Design review: a minibinder against an asymmetrical bis(5'-nucleosyl)-tetraphosphatase

The target is bis(5'-nucleosyl)-tetraphosphatase [asymmetrical] from unclassified Candidatus Saccharibacteria.

Target sequence: MEAVFDYSYGVIPLWQETEHPQILLVQHNAGHWSFPKGHPEAGETPVQTAKRELEEETGVVNVTLQETPSFKQQYTFSRNGALHHKTVTYFPAWLRDRGVSVDPEEICQHRWARPQQARELLRFQGQSNPALEAFLSWWYGASAGNTT

Starting binder sequence: MSERERELREQFIAAIEFALKFAEDPNQPIQVFVEDPEDGPPYGYLYAENAEDLRELAEETKEEIREELRQ

Computed backbone of the complex, before any changes:
Amino acid sequence: MEAVFDYSYGVIPLWQETEHPQILLVQHNAGHWSFPKGHPEAGETPVQTAKRELEEETGVVNVTLQETPSFKQQYTFSRNGALHHKTVTYFPAWLRDRGVSVDPEEICQHRWARPQQARELLRFQGQSNPALEAFLSWWYGASAGNTT
Amino acid sequence: MSERERELREQFIAAIEFALKFAEDPNQPIQVFVEDPEDGPPYGYLYAENAEDLRELAEETKEEIREELRQ
């Protein structure tokens, strides 16, 4: 059976006015929601890929990206008799403003989502997205983790 | 069951075994499924919190599928 390995990179785009994050999600024309992400082009680092895909899908360029921590999602699936293993790595990215201009050839809308809405939009087969959950654990652990 | 239904079940077992062999980070969640060629919901779905959880869930899930294949 043929085996395929696939690596993509993206961002968790963030806006913060309170102790809770607002997260930019995009809805693809096919109907599903995701973080902005995509495949590397020749010679790109993971961070370069993530920034380029953010710009291509949302028009956003003015960000501060954190390489550490990063948050991963792993899938193994069968497609047309071939086995695929896909890993997506997401970097937190802090936006200076909330302006978004999506690429209508791929993206039909965007949403600034609070954590519970993000869980709902990214839910797959009754499960919350594991990269989102790891990010939220980090976010709220970091926000509260300076107490003794 | 139809031959297609049988093939999808066998593909799900194969995907589970592939995940067990090739998970890159044993401490990260792993999702396993069979994609619907008609773009419908995936056939079969397994969410494991880590590689050890996957091993436990895989044994249960494969046994359930094997029982279905016997019916």
């Amino acid at each position: 059976m043929e085996a395929v390995f696939d690596y993509s990179y993206g961002v968790i785009p963030l806006w913060q006015e309170t102790e809770h994050p607002q997260i930019l999600l995009v809805q693809h024309n096919a109907g599903h929601w995701s973080f902005p992400k995509g495949h590397p082009e020749a010679g790109e680092t993971p961070v370069q890929t993530a920034k380029r895909e953010l710009e291509e899908e949302t028009g956003v360029v003015n960000v501060t990206l954190q390489e550490t921590p990063s948050f991963k999602q792993q899938y193994t699936f069968s497609r047309n008799g071939a086995l695929h293993h896909k890993t997506v790595t997401y970097f937190p990215a802090w936006l200076r403003d909330r302006g978004v201009s999506v690429d209508p050839e791929e993206i039909c809308q965007h949403r600034w989502a609070r954590p519970q809405q993000a869980r709902e939009l990214l839910r797959f087969q009754g499960q919350s997205n594991p990269a989102l959950e790891a990010f939220l654990s980090w976010w709220y652990g970091a926000s509260a983790g300076n107490t003794t | 069951m139809s031959e297609r239904e049988r093939e999808l079940r066998e593909q799900f077992i194969a995907a589970i075994e592939f995940a067990l062999k090739f998970a890159e980070d044993p401490n990260q969640p792993i999702q396993v499924f069979v994609e619907d060629p008609e773009d419908g919901p995936p056939y079969g779905y397994l969410y494991a919190e880590n590689a050890e959880d996957l091993r436990e869930l895989a044994e249960e899930t494969k046994e359930e599928i094997r029982e279905e294949l016997r019916q």

All structures and effects on binding were computed by a predictive model, not measured.

1. The first candidate carried F33V and Y45H. On the binder's first strand, F33 packed against target Y75, F77 and F124 and formed backbone hydrogen bonds with T76 and S78. On its second, Y45 lay against target F124, Q125 and Q127. Predicted binding was far weaker, so the starting design remained the parent. No reliable pose emerged, perhaps because both smaller side chains covered target F124 poorly.

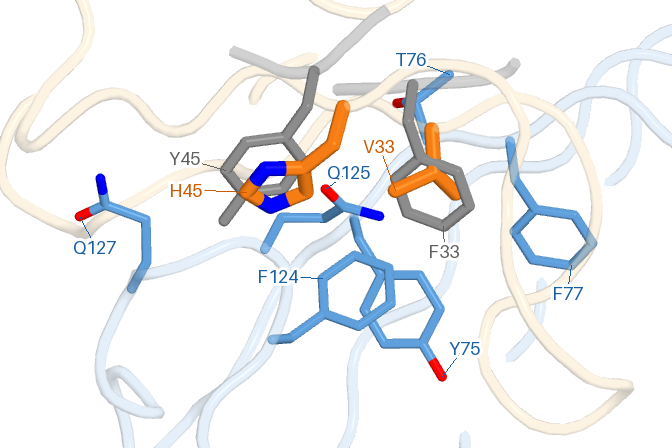
F33V and Y45H near target Y75, F77, F124 and Q127, with old side chains gray, new ones orange and target residues blue. These views use one predicted model apiece and draw its polar contacts as dashes; some don't hold up in repeat predictions, and the text doesn't count them.

2. P29K and F33N changed a loop proline, whose ring met target P130 and whose backbone bonded to Q74, and the phenylalanine in the target's aromatic cluster. Predicted affinity was much lower, and both edits were dropped. The binder's placement was uncertain. Asparagine probably suited the aromatic surroundings poorly, though losing proline's rigidity may also have mattered.

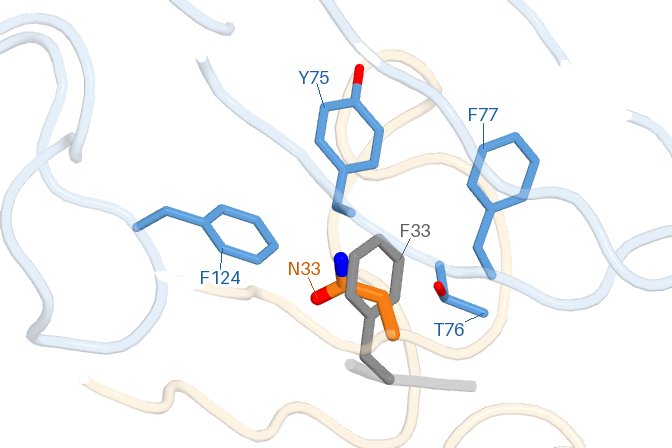
F33N with target Y75, T76, F77 and F124.

3. V32T and F33K altered neighboring strand residues, one grazing target T76 and the other nestled among the target's rings. The pair was predicted to destabilize the complex severely and was discarded. There was no dependable pose to inspect, but burying a lysine charge among aromatics would plausibly be costly.

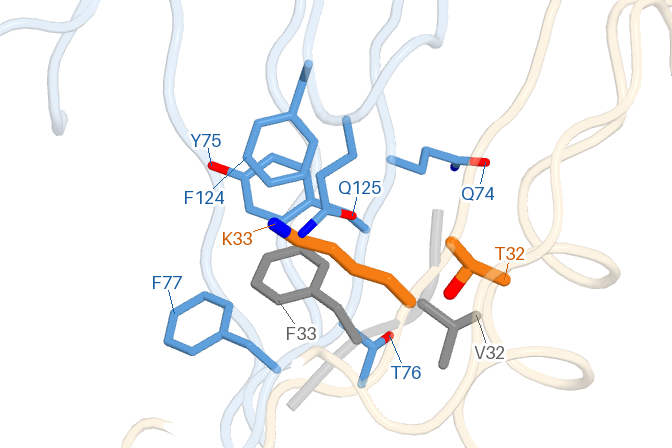
V32T and F33K beside target Y75, T76, F77 and F124.

4. This candidate combined F18K and E35D. F18, on the binder's first helix, covered target A3, F5, T76, L83, H84 and H85. Loop residue E35 paired its backbone with target S78 and formed a salt bridge with R79. The candidate was predicted to bind far worse and was set aside. Its pose was unresolved. Lysine may have disrupted a largely nonpolar patch, and the shorter aspartate may have reached R79 less easily.

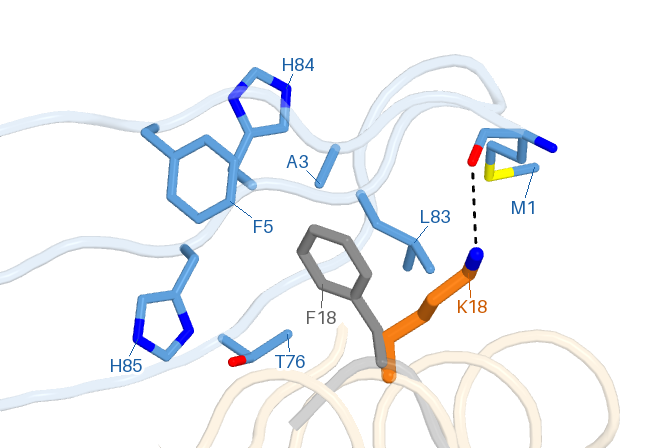
F18K among target A3, F5, T76, L83 and H85.

5. A15L enlarged a helix residue that just brushed target T76, S78 and L83, while Y45L replaced the ring lying on target F124, Q125 and Q127. Predicted affinity was much lower, and the parent stood. Without a credible pose, crowding at binder position 15 could not be distinguished from lost ring packing at 45.

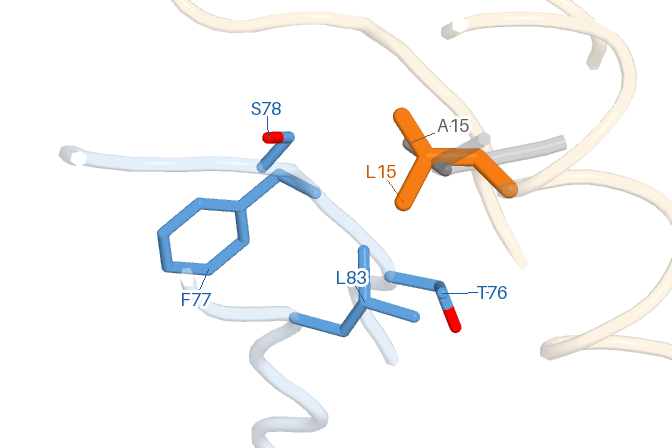
A15L facing target T76, S78 and L83.

6. V32L and E35S changed the valine skimming target T76 and the glutamate paired with target R79. Predicted binding was weaker, and neither edit was kept. L32 now packed against T76. S35 retained the backbone bonding to S78 but made a hydrogen bond to R79 in place of the salt bridge and packing. Losing the charge pair may have outweighed any benefit from leucine.

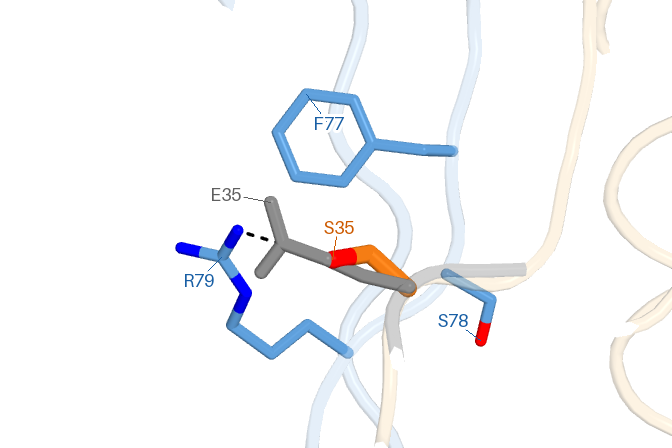
E35S next to target F77, S78 and R79.

7. F22H changed a helix residue resting on target F5, and Y43K a second-strand residue with no lasting target contact. The candidate was predicted to bind better and became the parent. H22 still lay on F5, and K43 made no persistent contact. The contacts did not explain the gain or show which edit supplied it.

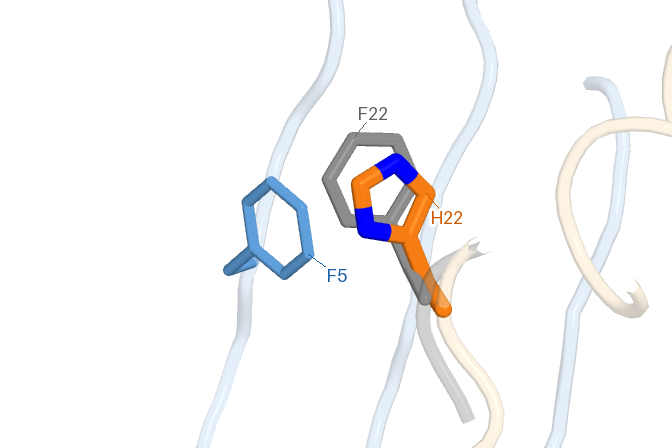
F22H against target F5.

8. D25P and F33E replaced a loop aspartate that grazed target Q74 and the phenylalanine against target Y75, F77 and F124. Predicted affinity was far lower, so both were dropped. The model could not place the binder reliably. A carboxylate among aromatic rings was a likely liability, although proline could also have distorted the loop.

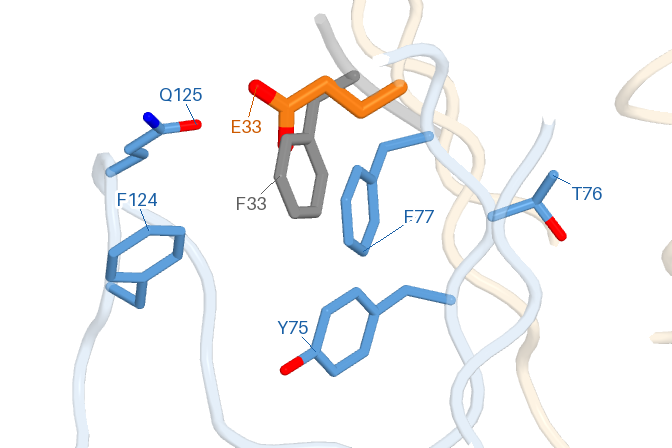
F33E with target Y75, T76, F77 and F124.

9. H22R, made alone, replaced the histidine lying on target F5. Predicted binding was essentially unchanged, and the parent kept H22. Arginine preserved the F5 contact and also reached target H85. Like phenylalanine and histidine, it has a flat group that can rest on a ring, which may explain the tolerance.

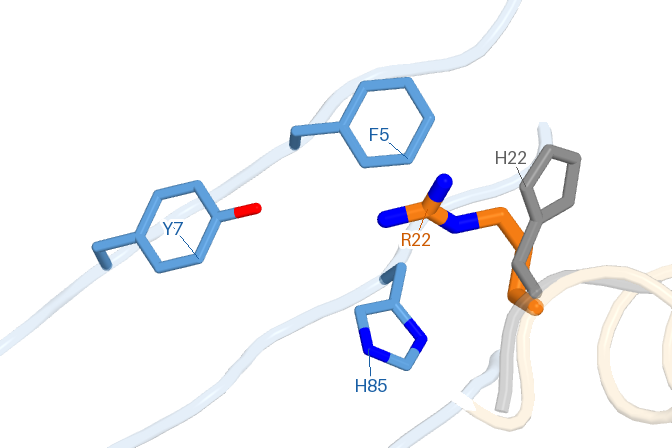
H22R near target F5, Y7 and H85.

10. F18M changed the helix residue that, in this parent, contacted target A3, F5, T76, L83 and H84. The edit was predicted to stabilize the complex and was carried forward. Methionine held those contacts and added H85. Elsewhere, binder A14 gained packing on target M1, while binder E24 lost its hydrogen bond to target Y7. A flexible nonpolar chain probably fitted this patch more comfortably than a rigid ring.

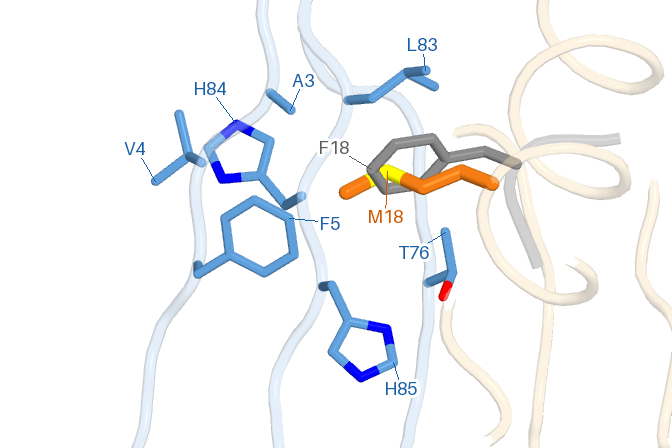
M18 in place of F18 among target A3, F5, T76, L83 and H85.

11. Y47R replaced a second-strand tyrosine that lay against target Q127. Predicted affinity was lower, and Y47 was retained. Arginine kept Q127, reached P130 and hydrogen-bonded to the target's S128 backbone. However, binder A14, Q28 and Y45 lost their packing on target M1, K72 and Q127, respectively. The local gains may have come at the expense of the wider fit.

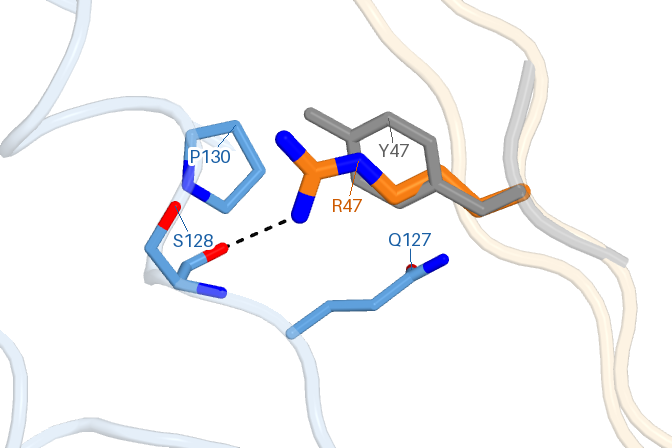
Y47R beside target Q127, S128 and P130.

12. Y45A, a single edit, removed the ring spanning target F124, Q125 and Q127. The candidate was predicted to bind much worse and was discarded. Alanine reached only Q125, and binder Q28 lost its hold on target K72 and Q74. The broad ring evidently mattered, consistent with the earlier histidine and leucine candidates.

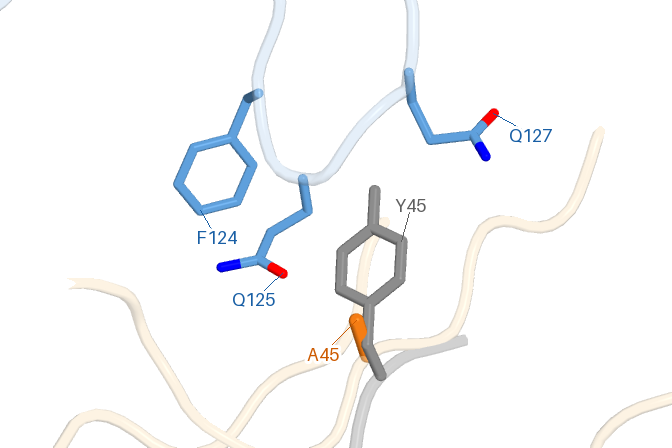
Y45A opposite target F124, Q125 and Q127.

13. I30A shortened a first-strand residue packed against target Q74, and E64R reversed a charge on the second helix, which had no steady target contact there. Predicted binding was stronger, making this the new parent. A30 only grazed Q74, R64 remained unengaged, and binder Q31 gained packing on target P130. Less bulk may have let the strand settle, but neither edit was tested alone.

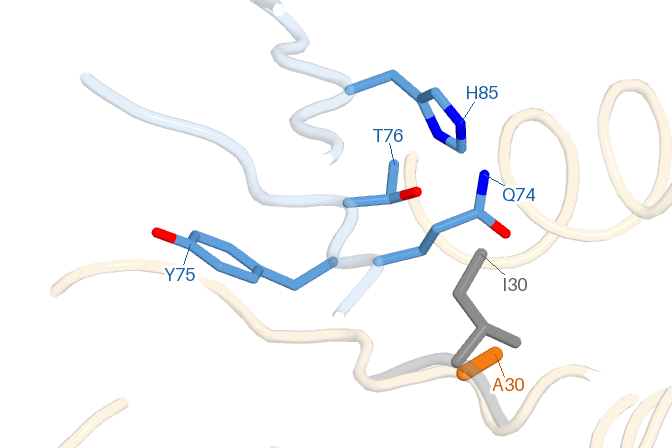
I30A near target Q74, Y75, T76 and H85.

14. M18K and F33V changed the methionine, now on target A3, T76 and L83, and the phenylalanine in the aromatic cluster. The edits were predicted to destabilize the complex greatly and were not kept. No trustworthy pose resulted, possibly because both nonpolar anchors were compromised at once.

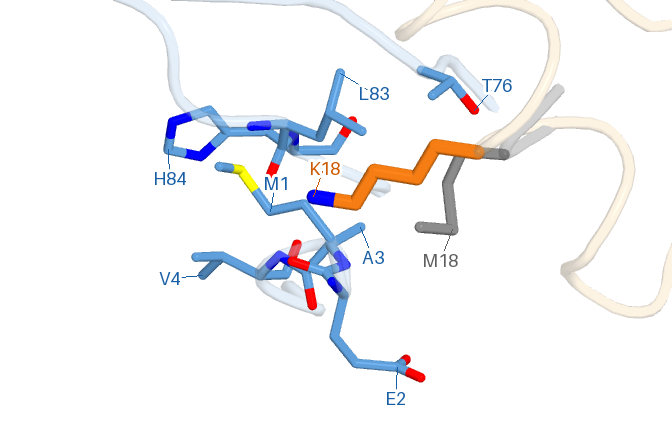
M18K laid onto the parent's pose, near target A3, T76 and L83.

15. V34A trimmed a first-strand valine packed against target S78. Predicted affinity was lower, so V34 stayed. Alanine scarcely reached S78. Binder F33 lost its packing on target F77 and its backbone bonding to S78, and binder Q11 traded its S78 hydrogen bond for packing. Although binder A15 and D36 found new contacts, the losses suggested that valine helped hold this end of the strand in place.

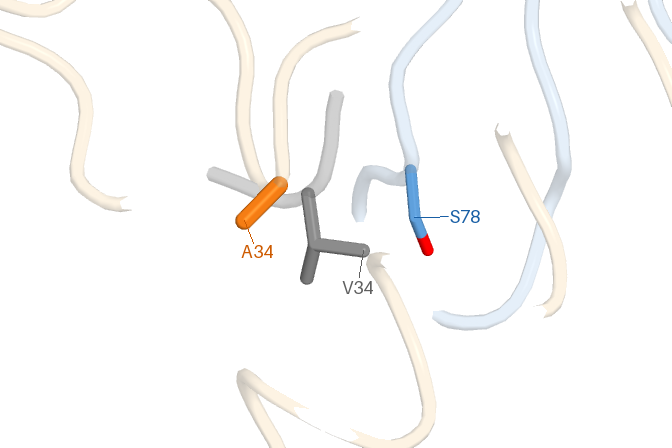
V34A at target S78.

16. M18L and F33A replaced the methionine on target A3, T76 and L83 and the ring against target Y75, F77 and F124. Predicted binding was far weaker, and the parent was retained. Leucine preserved methionine's contacts. A33 kept the backbone bonds but lost all the aromatic packing, and binder V34 and E35 also lost packing. This pointed to F33A as the likelier cause, without isolating it.

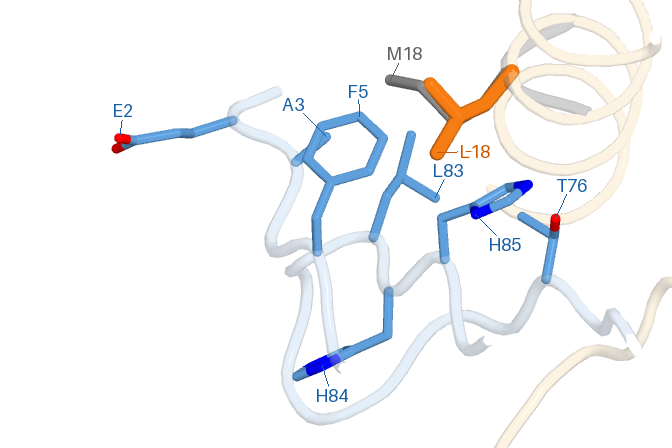
M18L among target A3, F5, T76 and L83.

The best design was candidate 13, carrying F18M, F22H, I30A, Y43K and E64R. It had a confidently modelled interface and was predicted to bind far better than the starting design.

Final binder sequence: MSERERELREQFIAAIEMALKHAEDPNQPAQVFVEDPEDGPPKGYLYAENAEDLRELAEETKERIREELRQ

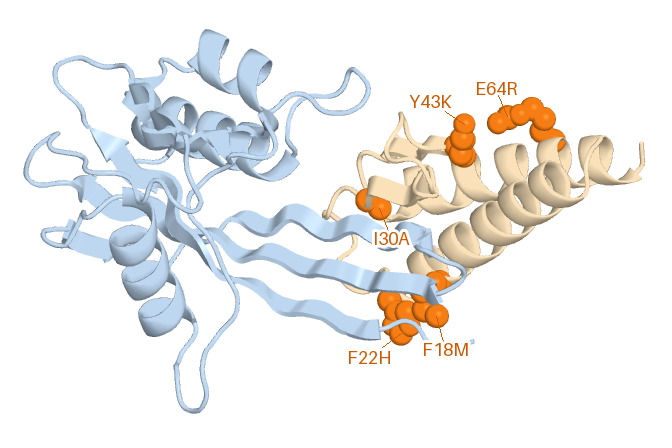
The final complex, with the target pale blue, the binder pale orange and side chains that differ from the start shown as orange spheres.

For this target, the predictions favor a binder strand that pairs with target Q74, T76 and S78 through the backbones of binder Q31, F33 and E35. They favor phenylalanine at binder 33 against target Y75, F77 and F124. Every smaller, polar or charged replacement fared far worse, though each came with another edit. Around it, they favor V34 on target S78, E35 paired with target R79, and tyrosines at 45 and 47 along the target's F124 to P130 surface, with the clearest evidence for Y45.

On the binder's helix, the predictions favor flexible, nonpolar methionine at 18 over target A3, T76 and L83. Histidine and arginine served about equally at 22 against target F5, and alanine sufficed at strand position 30. The modelled results argue against charges at 18 or 33, against trimming 34 or 45, and against pursuing extra contacts, as with R47, that loosen the rest of the interface.